The target was an N-acetyltransferase from Actinomycetes, possibly a single domain of it.

Target sequence: MNTSIRVRVADADDLAAAADTLAAAFEHYPWTRYVIPQEHYHERLRALQKLYLEYAQANGIVGVAGHCDGVIALLPPDAPEPEPGMVDEVMRLHGDRIGRLQQGDPPAGAWRVETLGVRPERQGQRLASTLLVFALAEAVRRGGEQVVLDTSDPRNVRLYERHGFHTTTHSDNGDGPLIWTMTATFENSTTREASL

Starting nanobody, numbered sequentially along its chain: DVQLVESGGGLVQAGGSLRLSCAASGFTFSDYYMYWGRQAPGKGREWVSGIQAIEGLTAYASSVKGRFTISRDNAKNTLYLQMNNLKPEDTALYYCARVRPVPGTPPRLYIDHWGQGTQVTVSS

Computed backbone of the complex, before any changes:
Amino acid sequence: MNTSIRVRVADADDLAAAADTLAAAFEHYPWTRYVIPQEHYHERLRALQKLYLEYAQANGIVGVAGHCDGVIALLPPDAPEPEPGMVDEVMRLHGDRIGRLQQGDPPAGAWRVETLGVRPERQGQRLASTLLVFALAEAVRRGGEQVVLDTSDPRNVRLYERHGFHTTTHSDNGDGPLIWTMTATFENSTTREASL
Amino acid sequence: DVQLVESGGGLVQAGGSLRLSCAASGFTFSDYYMYWGRQAPGKGREWVSGIQAIEGLTAYASSVKGRFTISRDNAKNTLYLQMNNLKPEDTALYYCARVRPVPGTPPRLYIDHWGQGTQVTVSS
Repeated sequence: MNTSIRVRVADADDLAAAADTLAAAFEHYPWTRYVIPQEHYHERLRALQKLYLEYAQANGIVGVAGHCDGVIALLPPDAPEPEPGMVDEVMRLHGDRIGRLQQGDPPAGAWRVETLGVRPERQGQRLASTLLVFALAEAVRRGGEQVVLDTSDPRNVRLYERHGFHTTTHSDNGDGPLIWTMTATFENSTTREASL
Repeated sequence: DVQLVESGGGLVQAGGSLRLSCAASGFTFSDYYMYWGRQAPGKGREWVSGIQAIEGLTAYASSVKGRFTISRDNAKNTLYLQMNNLKPEDTALYYCARVRPVPGTPPRLYIDHWGQGTQVTVSS
């Protein structure tokens, strides 16, 4: 039996464990610490990740590695607007820090990496790279030509650069952490012998 | 097609009050998180206050908390901002906005429509 860690599409039963993984991964993440109130931070963070995973499972792609030790979520450019109830809950969970969320132009026809996180005790074991390869291949298979993401962790910038991303902008929200917006562009015509 | 029209701005002395209105049309107003922003001369846009679509929970920038009150009347498709105890630093073009959050880590707020704005000038 092959016991190597594999990436697969999450099902509904995976989302609770995936949310736990993302909450652990983002415990000290600069952006989430800036936009989520300190009071009940972990509970708010987990609730937000669960909402995002549910949205991505319904409208995009959620990939999990191992026993949900790593999680990636991708949204297509035509993902529908979130329902008003989800929007209200996202706003409630950010409380008075909602004004800290970065404003920007809508993504122009690009797939978006909604989130990528690996449980701290499993980091450095290639789970994030494996999840990225899976997600980018799926976006290309579904006709994607461009994928965008944001990160506030400079170590992740190097990870994304190894996977074909380059920084298109730097931004901050005044006194918040720096956000790198990164883009990758791919050939989407035919999946033929591109390896030559 | 989507329109947001602000009114109620003007010149007021410090300590005074104004009530701004934003008339919305061309979309289902009750489905949207709505937002007041402002832009002072030579400065970037600043979030002021927001209000939920369904539950009506409100949030405020720290610079205006306790002085400004956001509200909405979904039957009239109208957003309001009651501004009390106005200060010279509140001088700005005030605009309402329709907001579309994009889930993510970090999430983004996309403002897909803005009003033209109404000028508020607070003299000392």

All structures and binding outcomes below were predicted, with no experimental measurements behind them.

The first mutation changed Arg100 to Lys in the binder's CDR3, and its predicted effect on affinity was detrimental. Arginine had packed against target Glu81 and formed a salt bridge with it. Lysine kept only the packing, and binder Tyr35 also lost a hydrogen bond to target Gln103. Positive charge alone seemed unable to replace arginine's reach and broad guanidinium group. The starting design remained the incumbent, the best design so far.

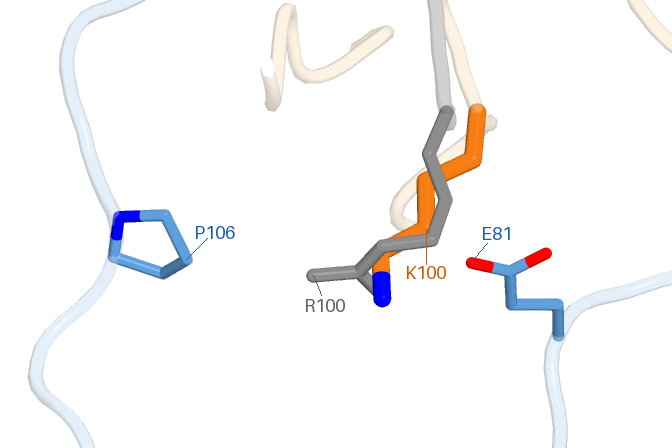
Arg100 to Lys near target Glu81 and Pro106, with the old side chain in gray, the new one in orange and target residues in blue. The close-ups each come from a single predicted structure, whose polar contacts are dashed; the description keeps to bonds found in a majority of the models.

For Gln52 to Lys, in CDR2, the prediction was far worse binding. Glutamine had rested against target Asp88 and hydrogen-bonded to its backbone. Lysine might seem a natural partner for aspartate, but it could not be placed reliably in the model, so the structural cause was uncertain. The mutant was discarded.

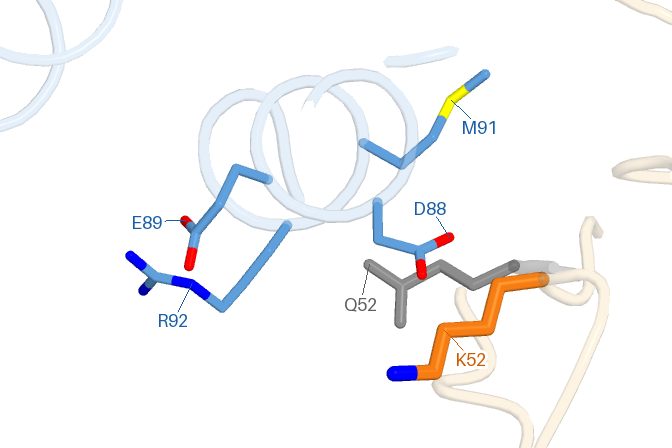
Gln52 to Lys near target Asp88, Glu89, Met91 and Arg92.

Once Gln52 was changed to Ser, the modelled interaction was greatly strengthened. Serine still touched target Asp88, but hydrogen-bonded to its side chain instead of its backbone. A short hydroxyl donor probably fitted this carboxylate better. Elsewhere, binder Lys65 gained packing against target Asp96, while some other packing was lost. This mutant became the incumbent.

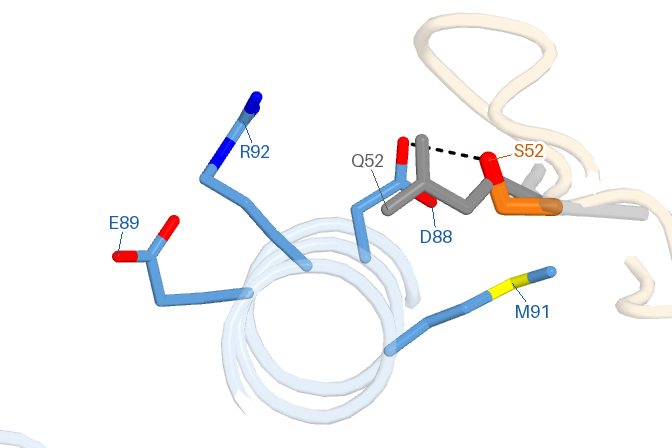
Gln52 to Ser near target Asp88, Glu89, Met91 and Arg92.

Predicted binding after the mutation of Tyr110 to Ile, in CDR3, was about the same. Tyrosine had lain against target Asp105 and Pro106, whereas isoleucine met Gly104 and Asp105 in the same loop. The aromatic ring appeared dispensable, but added contacts elsewhere brought no clear benefit, and Tyr110 stayed.

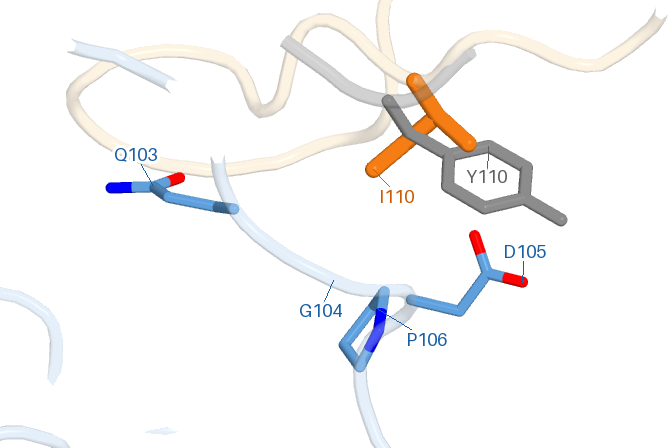
Tyr110 to Ile beside target Gln103, Gly104, Asp105 and Pro106.

The binder bearing Leu57 to Lys, in CDR2, was predicted to underperform the incumbent. Leucine had leaned on target Arg92, but lysine found no stable partner, and the hydrogen bond from binder Ser52 to target Asp88 disappeared. A hydrophobic side chain can lie along arginine's methylene groups, whereas another positive charge may have been repelled. Leu57 was retained.

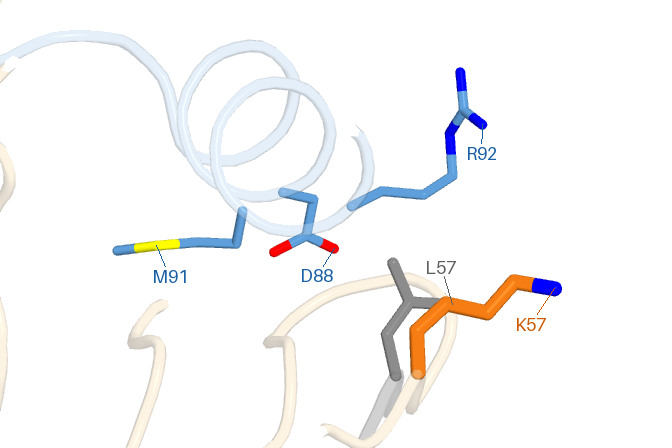
Leu57 to Lys near target Asp88, Met91 and Arg92.

For the Gly50 to Trp mutant, also in CDR2, the computed strength of binding shrank sharply. Glycine had only grazed target Met91, and tryptophan packed against it. However, binder Ser52 and Ala53 lost their hydrogen bonds to target Asp88, which made new contacts with binder Tyr33 and Leu57. The bulky indole probably disturbed the seating of CDR2 on the target helix, and the mutation was dropped.

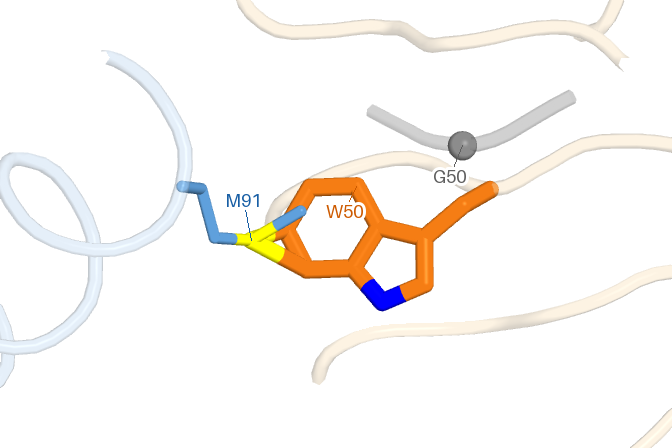
Gly50 to Trp beside target Met91.

The predicted effect of Pro101 to Leu, in CDR3, was beneficial. Proline had touched target Pro82 and Val87, while leucine reached Val87 and Val90. Its longer, branched side chain plausibly covered this hydrophobic helix face more fully. Binder Asp31, Val102 and Thr105 also gained packing against target Pro84, Arg112 and Phe26, respectively. Leu101 joined Ser52 in the incumbent.

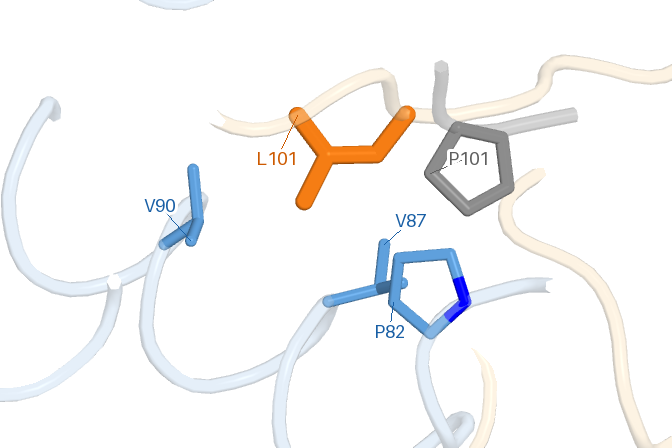
Pro101 to Leu near target Pro82, Val87 and Val90.

For Tyr33 to Arg, in CDR1, the computed verdict was far worse binding. Tyrosine had rested on target Met91, and arginine touched both Met91 and Val87. That placed a charge against nonpolar residues, probably at a cost in desolvation. The Ser52 hydrogen bond and the packing of binder Ile54 on target Asp88 were also lost, as was the contact of binder Asp31 with target Pro84. Tyr33 was kept.

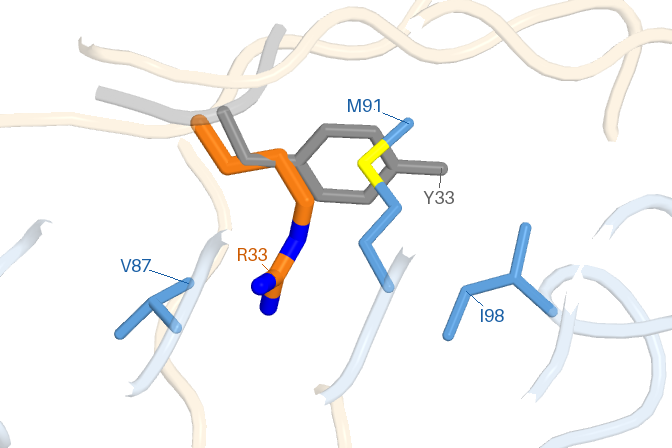
Tyr33 to Arg near target Val87, Met91 and Ile98.

Once Leu57 was changed to Ile, the predicted interaction was preserved at about the incumbent's level. Isoleucine maintained the packing against target Arg92 and also touched Asp88. Together with the lysine result, this suggested that the position suited an aliphatic side chain, with either branching pattern. The incumbent was unchanged.

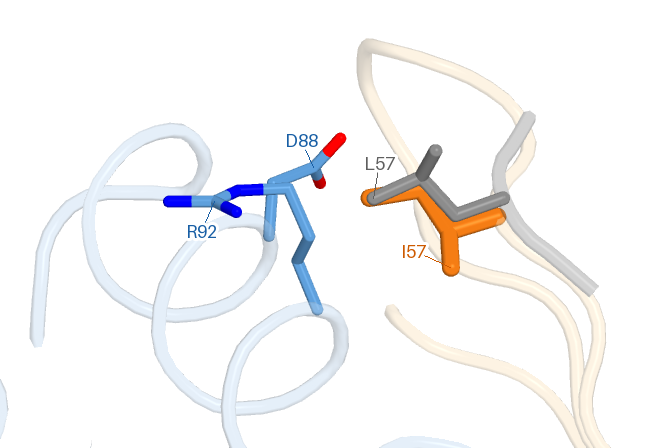
Leu57 to Ile beside target Asp88 and Arg92.

Modelled binding after the mutation of Pro106 to Ser, in CDR3, was essentially the same. Serine gave up proline's contact with target Trp31 but kept the packing against Asp150 and the backbone hydrogen bond to Arg112. Binder Thr105 gained a hydrogen bond to target Thr115, which may have offset the loss. The mutation was not carried forward.

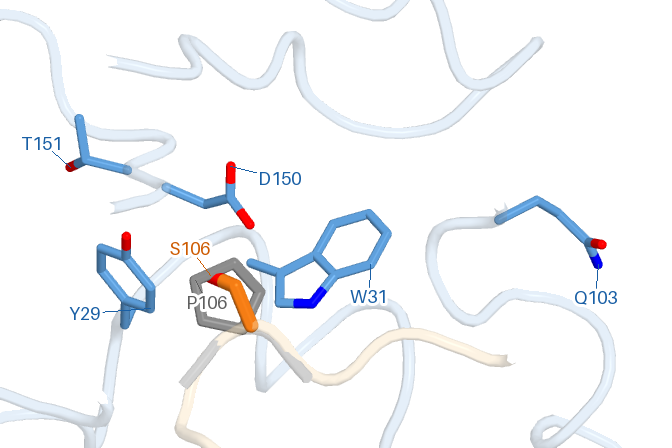
Pro106 to Ser near target Tyr29, Trp31, Gln103, Asp150 and Thr151.

The binder bearing Pro103 to Tyr, in CDR3, fell short of the incumbent in predicted affinity. Proline had nestled among target Tyr52, Tyr55, Pro82 and Met86. Tyrosine kept these neighbours and added Glu114, but the backbone hydrogen bonds from binder positions 103 and 106 to target Arg112 were lost, along with the bond from binder Arg108 to the backbone of target Asp105. Accommodating the larger ring probably shifted the loop, and Pro103 stayed.

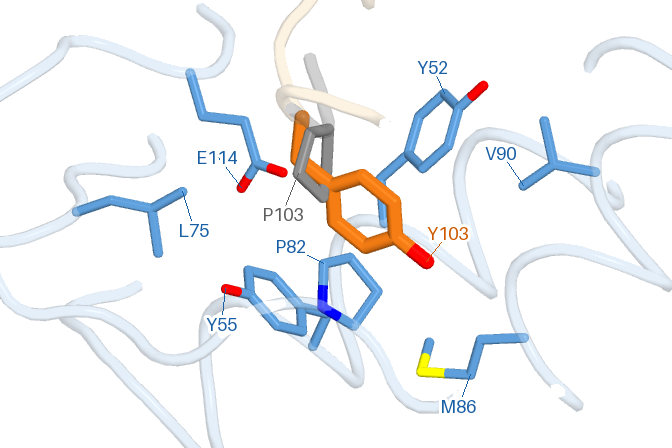
Pro103 to Tyr among target Tyr52, Tyr55, Pro82, Met86 and Glu114.

For the Arg108 to Tyr mutant, in CDR3, the expected strength of binding persisted. Arginine had formed a salt bridge with target Asp150 and hydrogen bonds to Thr181 and the Asp105 backbone. Tyrosine instead hydrogen-bonded to target Gln102 and Asp150, packing against both and against Arg112. One polar network apparently substituted for another, and the incumbent stood.

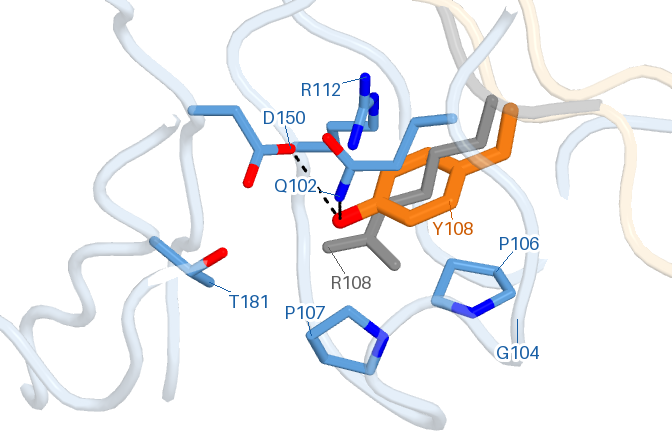
Arg108 to Tyr near target Gln102, Arg112, Asp150 and Thr181.

No appreciable effect on affinity was expected from Ile51 to Phe, in CDR2. Isoleucine had scarcely reached target Met91, and phenylalanine made no lasting target contact, consistent with a peripheral position. Yet the Ser52 hydrogen bond, the packing of binder Ile54 on target Asp88 and a salt bridge from binder Glu55 to target Arg92 all disappeared. The contacts did not explain why these losses were tolerated. Ile51 was retained.

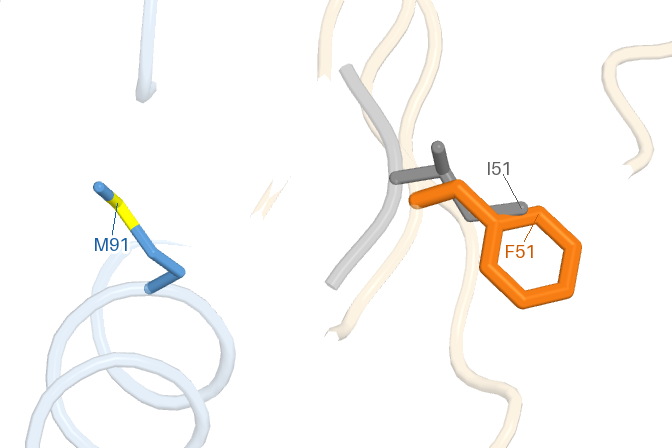
Ile51 to Phe near target Met91.

For Tyr110 to Val, the prediction was better binding. In the incumbent, tyrosine had touched target Pro106, whereas valine lay against Gly104 and Asp105. Binder Arg108 gained a hydrogen bond to the target Gly104 backbone, binder Pro107 met target Tyr52, and binder Arg100 switched its salt bridge from target Glu81 to Asp105, although binder Glu55 lost its bridge to target Arg92. Isoleucine had touched the same two residues without benefit in an earlier background, so valine's smaller size may have helped the surrounding loop settle. This mutant became the incumbent.

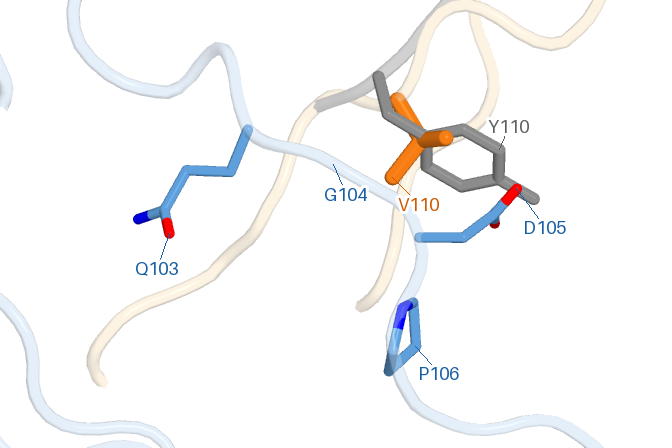
Tyr110 to Val beside target Gln103, Gly104, Asp105 and Pro106.

Once Pro103 was changed to Gly, the modelled interaction was undermined. Glycine kept the backbone hydrogen bond to target Arg112 but lost proline's packing against Tyr52, Tyr55, Pro82 and Met86. Binder Thr105 and Pro106 also lost hydrogen bonds to target Gln49 and Arg112, respectively. A vacated pocket and a more flexible loop were likely causes, and the mutation was rejected.

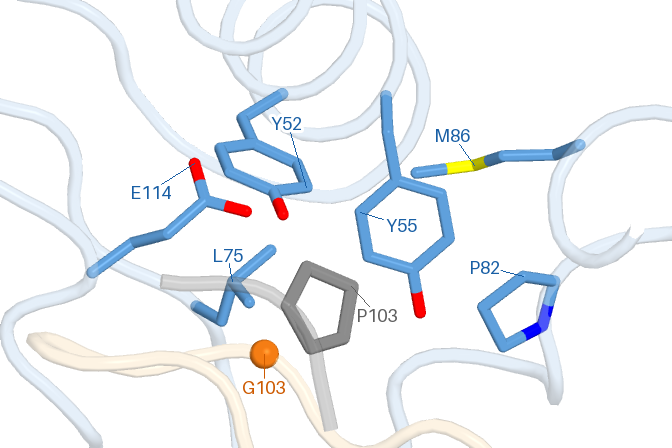
Pro103 to Gly among target Tyr52, Tyr55, Pro82, Met86 and Glu114.

The best design overall combined Gln52 to Ser, Pro101 to Leu and Tyr110 to Val, and was predicted to bind far better than the starting nanobody.

Final sequence: DVQLVESGGGLVQAGGSLRLSCAASGFTFSDYYMYWGRQAPGKGREWVSGISAIEGLTAYASSVKGRFTISRDNAKNTLYLQMNNLKPEDTALYYCARVRLVPGTPPRLVIDHWGQGTQVTVSS

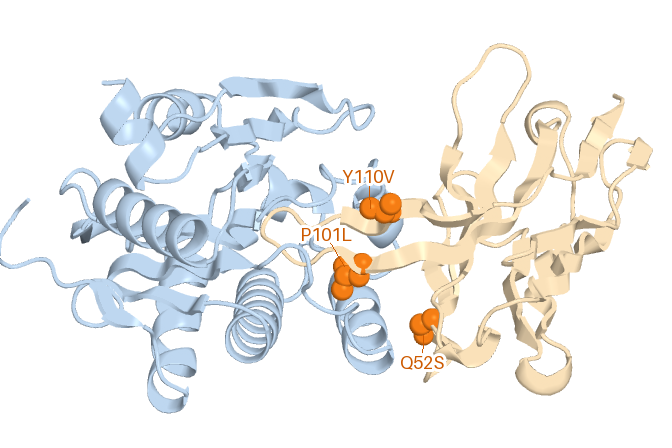
The final complex, with the target in pale blue, the binder in pale orange and side chains that differ from the start as orange spheres.

The predictions favored a binder that fitted closely against the target helix bearing Asp88 and Met91. This meant a small hydrogen-bonding residue at binder position 52, glycine at 50, tyrosine at 33 and an aliphatic residue at 57, with the backbone of residues 53 to 55 bonding to target Asp88. In CDR3 they favored arginine at 100 near the target's acidic residues, leucine at 101 against its valines, proline at 103 in its tyrosine-lined pocket and compact valine at 110. Binder positions 51, 106 and 108 each tolerated the one substitution tried. The changes to avoid were positive charge at 33, 52 or 57, lysine at 100, a bulky ring at 50, and either a large aromatic or no side chain at 103.